Researcher: The problem here is a mixed surface. On the LITAF domain-containing protein from Saprolegniaceae, the site sets hydrophobic side chains among charged ones of both signs, so a binder has to bury greasy surface without leaving charges unanswered. The binder is a nanobody, and its three variable loops, CDR1 to CDR3, do the work. Residues are numbered sequentially along each chain, not by an antibody scheme.

Target: MYRNWTVFCNGCKTKLVDYGKRGSGTSSLVKLLPERILKSYFPPSAPMGTCPHCANVFARPMLYKGQPAWKLMTQKIFVKK

Starting nanobody: QVQLQESGGGLVQPGGSLRLSCAASGLTSSINVMGWFRQAPGKEREFVAMIVRVVGFTDYADSVKGRFTISRDNGKNTVYLQMDSLKPEDTAVYYCAARGPGGEYRRSEEEYDSWGQGTQVTVSS

Modeller: On the target, Pro34, Ile37, Leu38, Pro68 and Trp70 supply the hydrophobic surface, Arg22, Arg36, Lys39 and Lys65 the positive charge, and Glu35 a negative one. Bear in mind that the structures and the rankings alike are computed, with no experiment behind them.

Researcher: Start in CDR3 with R99M. The binder's Arg99 makes only slight contact with the target's Glu35. What happens?

Modeller: The design underperforms the parent in silico, so the starting sequence stays. Met99 has no confidently placed contact. A likely reason is charge: arginine can answer the acidic Glu35, and methionine cannot.

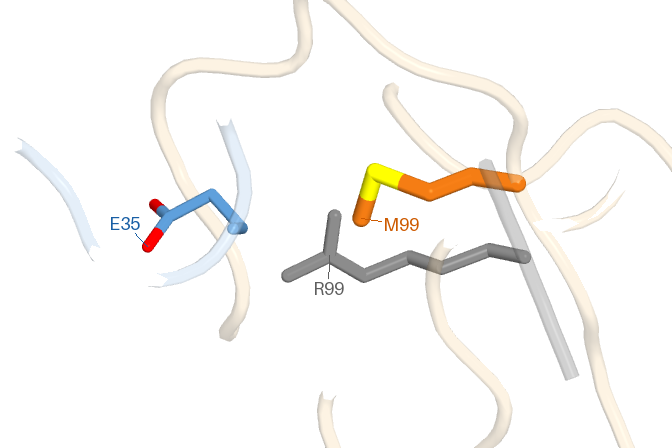
R99M beside the target's Glu35, with the old side chain in gray, the new one in orange and the target in blue. The close-ups each come from a single predicted structure, whose polar contacts are dashed; the description keeps to bonds found in a majority of the models.

Researcher: Now CDR2, with D59Y. Asp59 has no steady contact with the target.

Modeller: The calculation sees no real difference, and the parent is kept. Tyr59 does pack against the target's Pro68, and the binder's Arg99 gains a salt bridge with Glu35, while Val54 loses its contact with Ser40. The aromatic ring probably suits proline, but that gain doesn't show in the ranking.

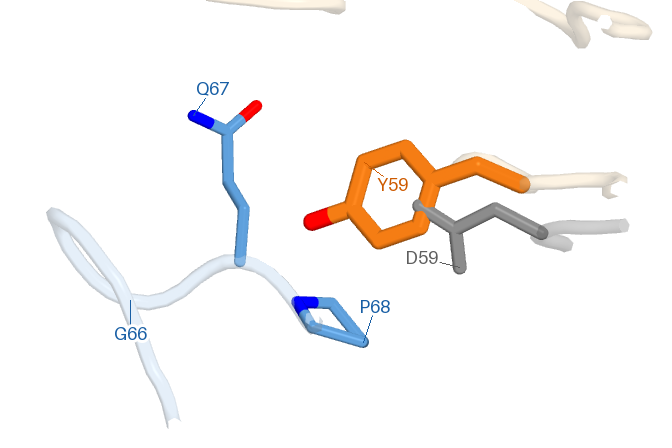
D59Y near the target's Gly66, Gln67 and Pro68.

Researcher: Back to CDR3 for R107K. Arg107 just reaches the target's Gln67.

Modeller: Predicted binding is essentially unchanged, and the parent stays. Lys107 has the same marginal contact with Gln67. The swap keeps the positive charge at a position that seems to do little at the interface.

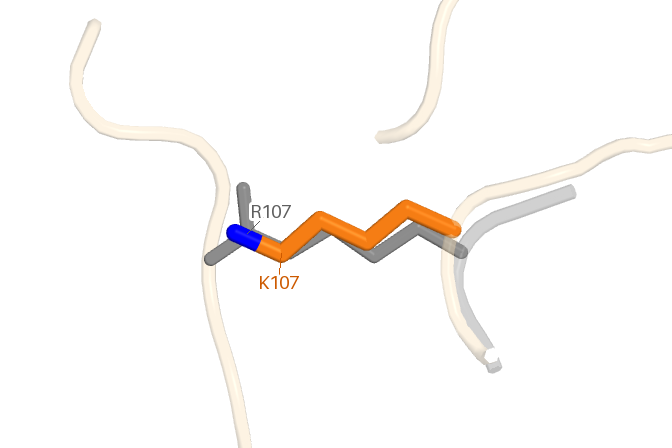
R107K, where no target residue lies close enough to be drawn.

Researcher: One residue earlier is R106M. Arg106 is far busier: it packs on the target's Pro34, Glu35 and Gln67, forms a salt bridge with Glu35, and its side chain hydrogen-bonds to the backbone of Pro68. Its own backbone also hydrogen-bonds to Gln67.

Modeller: This mutation is predicted to impair binding, and the parent is retained. None of those contacts is confidently recovered by Met106. Methionine has neither the charge for Glu35 nor the polar group for Pro68's backbone, which probably accounts for the loss.

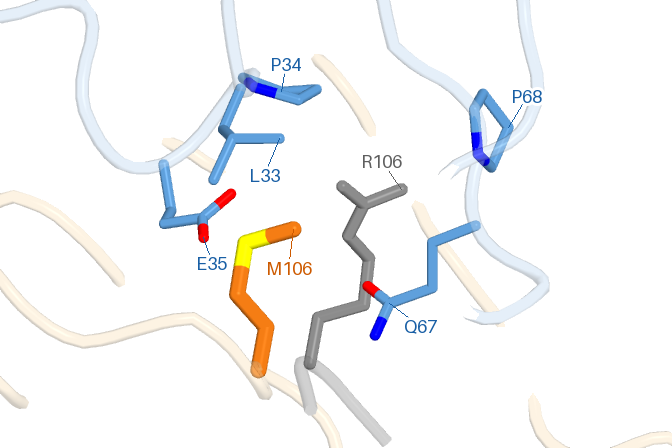
R106M among the target's Leu33, Pro34, Glu35, Gln67 and Pro68.

Researcher: Next is a pair, N32E + P101D. In CDR1, the side chain of Asn32 hydrogen-bonds to the backbone of the target's Glu35 and Ile37. In CDR3, Pro101 packs on Leu38.

Modeller: The modelled interface deteriorates badly, and the parent is unchanged. Neither new residue has a confident contact. Both mutations add negative charge, one near the acidic Glu35 and one against the greasy Leu38, which is a plausible cause. The pair can't show which one costs more.

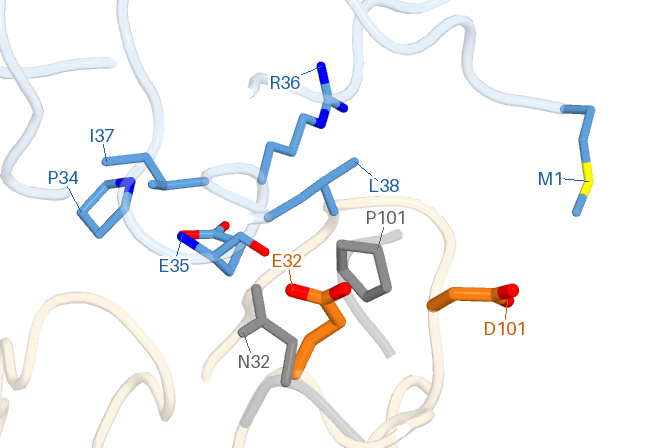
P101D and N32E, laid onto the earlier design's pose, near the target's Met1, Pro34, Glu35, Arg36, Ile37 and Leu38.

Researcher: What about G103E? Gly103, in CDR3, offers a backbone hydrogen bond to the target's Arg36.

Modeller: It comes out behind in the prediction, so Gly103 remains. Glu103 isn't placed with confidence, even though its charge is opposite to that of Arg36. Glycine has no side chain, so the likeliest problem is finding room for a much larger residue.

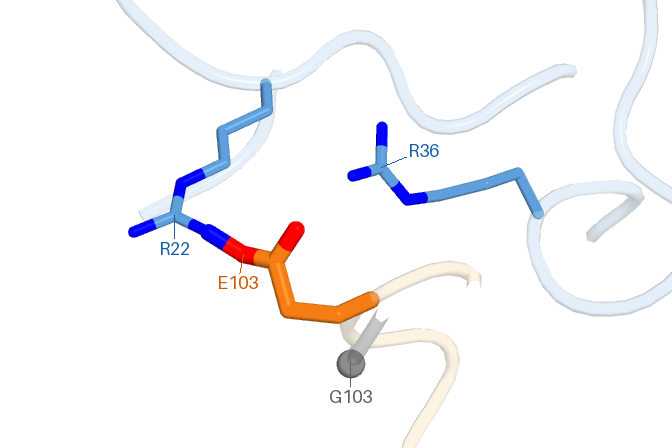
G103E beside the target's Arg22 and Arg36.

Researcher: In CDR2, V54L is a small step in size. Val54 packs on the target's Leu38, Lys39 and Ser40.

Modeller: The calculation disfavors it, and the parent holds. Leu54 has no confident contacts. Both residues are hydrophobic, so the extra bulk is the probable culprit.

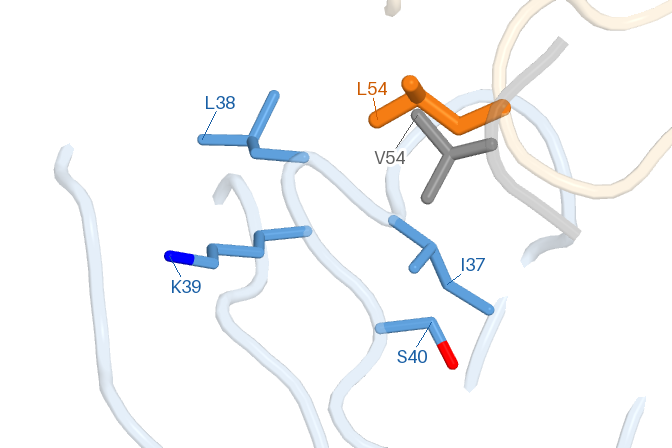
V54L facing the target's Ile37, Leu38, Lys39 and Ser40.

Researcher: The neighboring position changes in V55I + R107K. Val55 packs on the target's Ile37, and Arg107 still only skims Gln67.

Modeller: This design outperforms the parent in silico and becomes the new parent, with both mutations carried forward. Ile55 packs on Pro34, Ile37 and Trp70, while Lys107 stays marginal. Elsewhere, Arg99 gains a salt bridge with Glu35, Pro101 adds a contact with Arg36, and Val54 loses Ser40. R107K alone made no difference, so V55I probably matters more, its larger hydrophobic side chain covering more greasy surface.

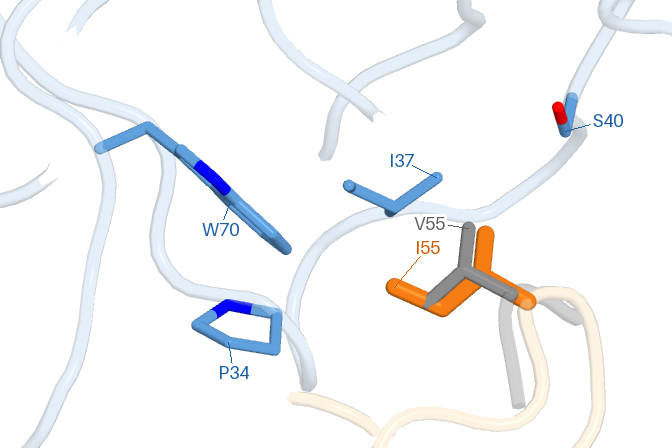
V55I against the target's Pro34, Ile37, Ser40 and Trp70.

Researcher: On that parent, try P101I. Pro101 now packs on the target's Arg36 and Leu38.

Modeller: P101I is predicted to improve binding, and it is carried forward. Ile101 keeps both contacts and adds Tyr2 and Glu35. Isoleucine's larger hydrophobic side chain likely covers more of this surface than proline does.

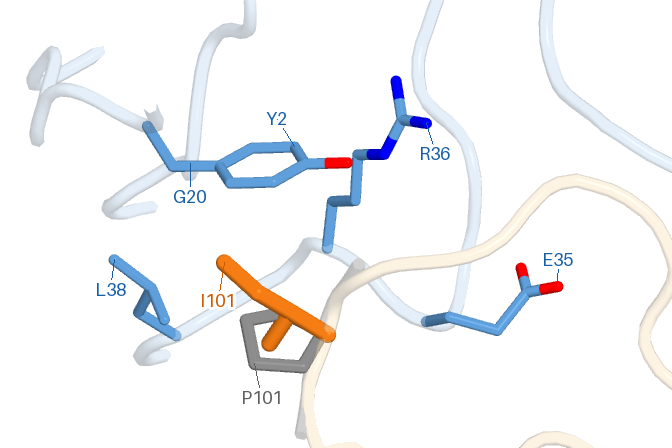
P101I among the target's Tyr2, Gly20, Glu35, Arg36 and Leu38.

Researcher: D59Y returns, this time as D59Y + E104D. Asp59 makes faint contact with the target's Pro68. Glu104, in CDR3, has salt bridges with Arg22, Arg36 and Lys65, a hydrogen bond to Tyr64, and a backbone hydrogen bond to Gln67.

Modeller: The pair comes out ahead in the prediction, and both mutations join the parent. Tyr59 packs on Pro68. Asp104 keeps its bonds to Arg22, Arg36, Tyr64 and Gln67, but it packs on Lys65 instead of forming a salt bridge with it. It also packs on Tyr64. The shorter acid evidently still serves the arginines. D59Y was neutral in the starting design, which hints at E104D without proving it.

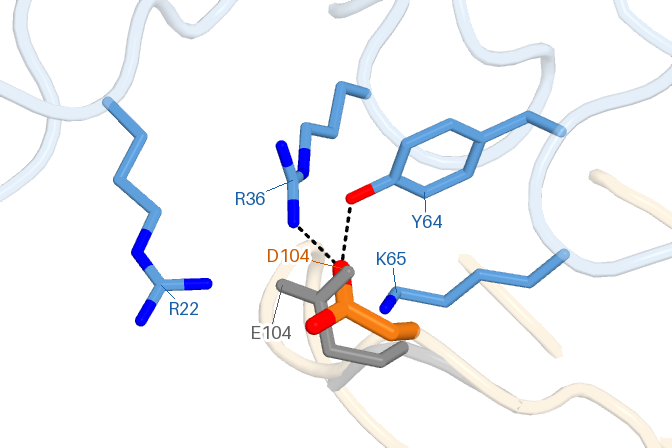
E104D facing the target's Arg22, Arg36, Tyr64 and Lys65.

Researcher: Consider F57Y + R106K. Phe57, in CDR2, packs on the target's Pro34 and Trp70. Arg106 has the same set of contacts as in the starting design.

Modeller: The modelled interface is worse, and the parent stands. Oddly, Tyr57 and Lys106 reproduce the contacts of the residues they replace. Nearby, Ile101 loses Glu35, and Asp104 exchanges its hydrogen bond to Tyr64 for a salt bridge with Lys65. These shifts don't clearly explain the drop, and the pair doesn't say which mutation is responsible.

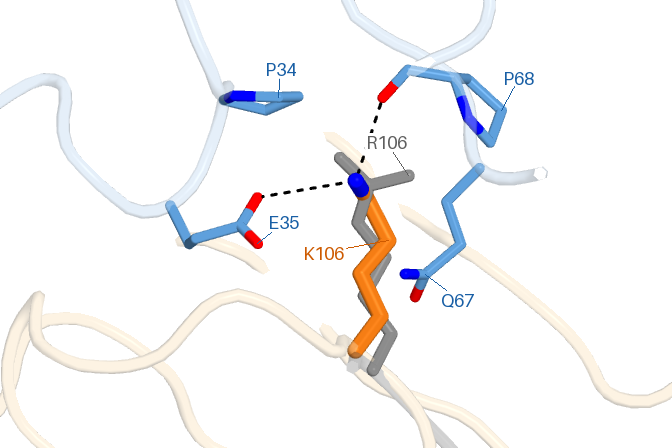
R106K near the target's Pro34, Glu35, Gln67 and Pro68.

Researcher: Position 99 again, with R99F. In this parent Arg99 has a salt bridge with the target's Glu35.

Modeller: Predicted binding falls sharply, so Arg99 stays. Phe99 packs on Glu35 but can't pair with its charge, the likely weakness. The loop's contacts also rearrange: Ile101 loses Glu35 and Arg36, and Gly103 loses its backbone hydrogen bond to Arg36. New contacts from Gly102, Asp104 and Tyr105 don't make up for it.

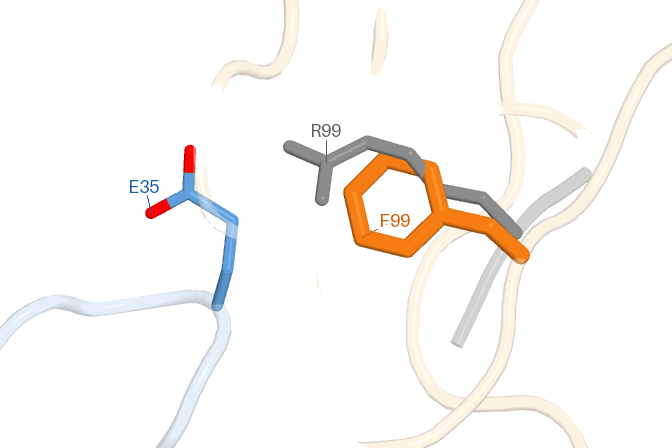
R99F beside the target's Glu35.

Researcher: Then V33P + Y105M. Val33, in CDR1, packs on the target's Glu35, and Tyr105, in CDR3, packs on Lys65.

Modeller: This one trails the parent by a wide margin and is dropped. Pro33 and Met105 still pack on the same two target residues, and Asp104 even gains a salt bridge with Lys65, though Ile101 loses Glu35. The contacts don't account for so large a fall, and the blame can't be divided between the two.

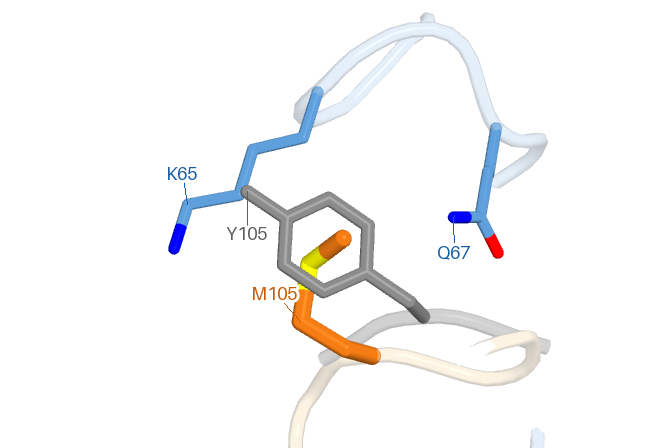
Y105M near the target's Lys65 and Gln67.

Researcher: Y105E tests position 105 by itself, with Tyr105 packed on the target's Lys65.

Modeller: The calculation strongly disfavors it, and the parent is kept. Glu105 hardly meets Lys65, despite the opposite charges. Asp104 picks up a salt bridge with that lysine but loses its hydrogen bond to Tyr64. Ile101 loses Glu35, and Gly103 its backbone bond to Arg36. Losing the broad aromatic ring is a reasonable explanation.

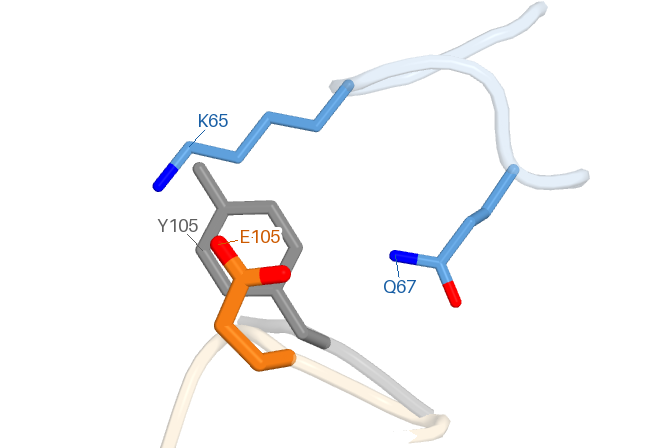
Y105E near the target's Lys65 and Gln67.

Researcher: F57Y + G103D puts a shorter acid at 103. Phe57 packs on the target's Pro34 and Trp70, and Gly103 gives Arg36 a backbone hydrogen bond.

Modeller: The result is a steep predicted loss, and neither mutation is kept. Asp103 does form salt bridges with Arg22 and Arg36, and Tyr105 gains contacts with Glu35, Gln67 and Pro68. Yet Tyr57 exchanges Trp70 for Pro68, Asn32 loses its bond to Ile37's backbone, and both Val33 and Ile101 lose Glu35. Giving glycine a side chain may have disturbed the fit, but F57Y could share the blame.

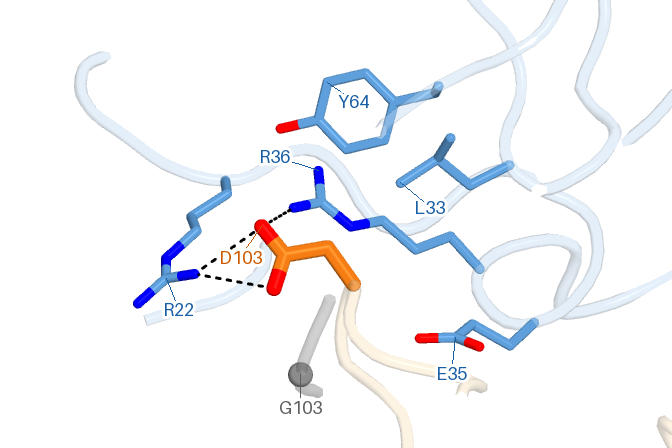
G103D among the target's Arg22, Leu33, Glu35, Arg36 and Tyr64.

Researcher: How does I55M fare? Ile55 packs on the target's Pro34, Ile37 and Trp70.

Modeller: It is predicted to impair binding, and Ile55 remains. Met55 packs on Ser40, Phe42 and Met48 instead, giving up all three earlier partners. Methionine's longer, more flexible side chain probably doesn't settle on the same patch.

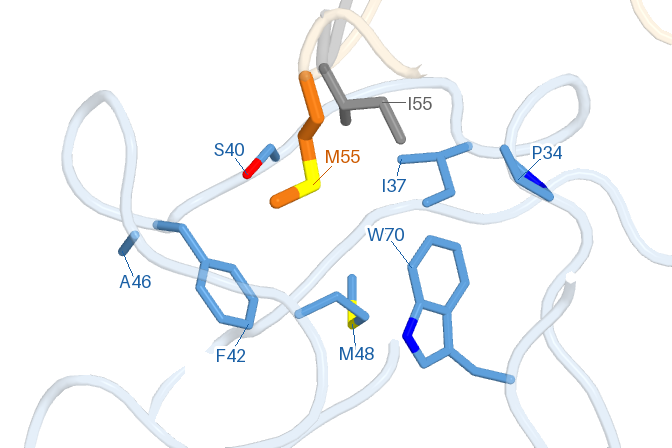
I55M near the target's Pro34, Ile37, Ser40, Phe42, Ala46, Met48 and Trp70.

Researcher: N32W + I55V changes position 55 another way. Asn32 bonds to the backbone of the target's Glu35 and Ile37, and Ile55 packs as before.

Modeller: The pair falls far behind the parent, which is unchanged. Neither Trp32 nor Val55 has a confident contact. Tryptophan is a bulky replacement for a small polar residue, and valine is smaller than isoleucine. Either could contribute, and the design can't separate them.

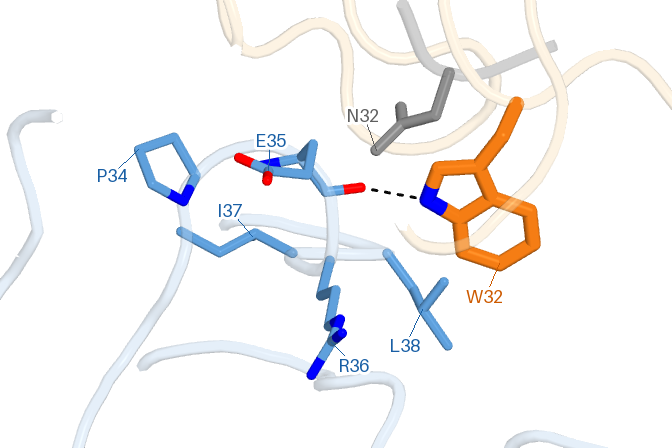
N32W facing the target's Pro34, Glu35, Arg36, Ile37 and Leu38.

Researcher: And R99K, where Arg99 holds its salt bridge with the target's Glu35?

Modeller: R99K is favored by the calculation and enters the parent. Lys99 has only slight contact with Glu35, and Arg106 no longer packs on Pro34, so the contacts don't explain the gain. What lysine does keep is the positive charge, which Met99 and Phe99 lacked.

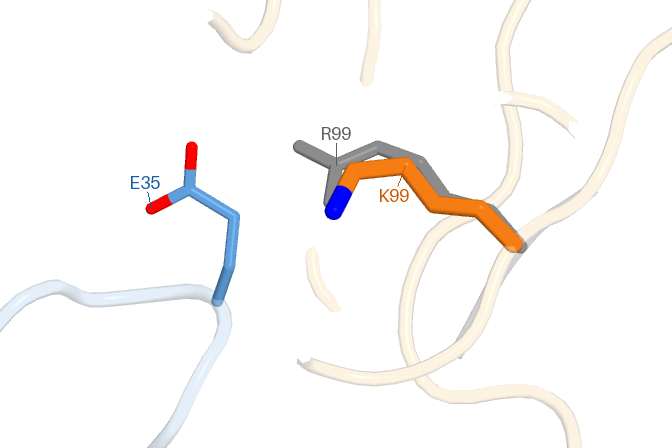
R99K beside the target's Glu35.

Researcher: Now V33A + G102Y. Val33 packs on the target's Glu35, and Gly102, in CDR3, lightly touches Tyr2.

Modeller: Predicted binding drops heavily, and the parent stays as it is. Ala33 makes weaker contact with Glu35, and Tyr102 gains nothing over glycine at Tyr2. Asn32 loses both its backbone partners, and Met50 loses Glu35. Alanine's smaller side chain may be part of the reason, but the two mutations remain entangled.

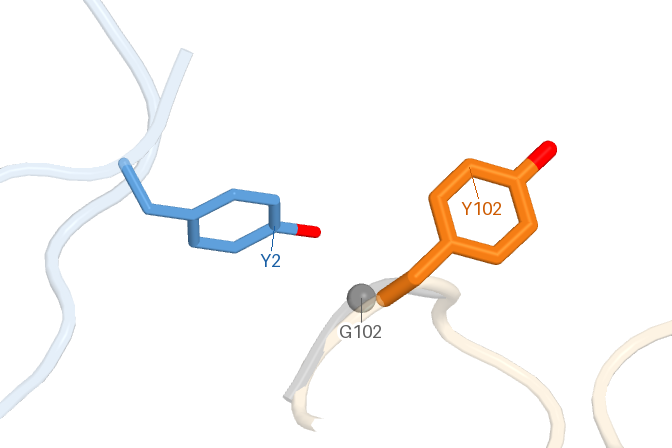
G102Y near the target's Tyr2.

Researcher: Where does that leave the sequence?

Modeller: The last parent is the overall best, and it is predicted to be far better than the starting design. It carries D59Y and V55I in CDR2, and R99K, P101I, E104D and R107K in CDR3.

Final nanobody: QVQLQESGGGLVQPGGSLRLSCAASGLTSSINVMGWFRQAPGKEREFVAMIVRVIGFTYYADSVKGRFTISRDNGKNTVYLQMDSLKPEDTAVYYCAAKGIGGDYRKSEEEYDSWGQGTQVTVSS

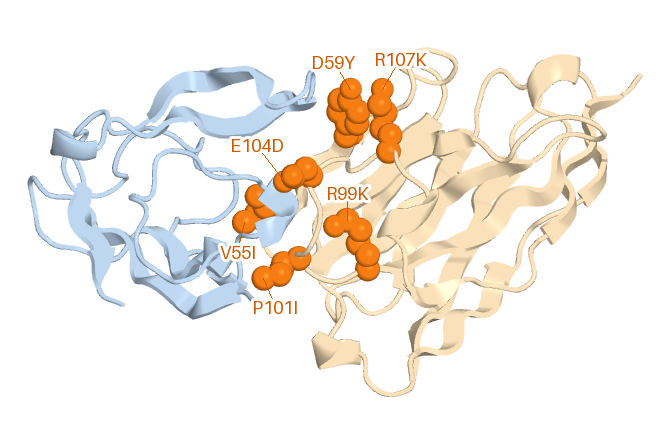
The whole final complex, with the target in pale blue, the binder in pale orange, and the side chains that differ from the start as orange spheres.

Researcher: So what does this target want from a binder?

Modeller: The predictions favor compact hydrophobic side chains in the middle. Ile55 covers the target's Pro34, Ile37 and Trp70, and Ile101 covers Tyr2, Leu38 and their neighbors. Val54 suits its spot, where leucine does worse. At 55, methionine alone loses ground; valine also falls behind, though only alongside N32W.

Around that core, charges need partners. Asp104 answers Arg22 and Arg36, and Arg106 answers Glu35 while bonding to Pro68's backbone. Position 99 favors a positive charge, with lysine ahead of arginine, though the contacts don't say why. Tyr105 should keep its ring over Lys65. Tyr59 adds packing on Pro68, but its own benefit is unproven.

Researcher: And what should a designer avoid?

Modeller: Avoid side chains at Gly103: glutamate is unfavorable alone, and aspartate in a pair, even with new salt bridges. Removing the charge at 99 or 106 is also disfavored. Asn32, Val33, Phe57 and Gly102 are best left alone, with less certainty, because their replacements were only tried in pairs. Position 107 tolerates either arginine or lysine. The broader lesson is that an added contact, even a salt bridge, doesn't guarantee a better predicted interface if it disturbs the contacts around it.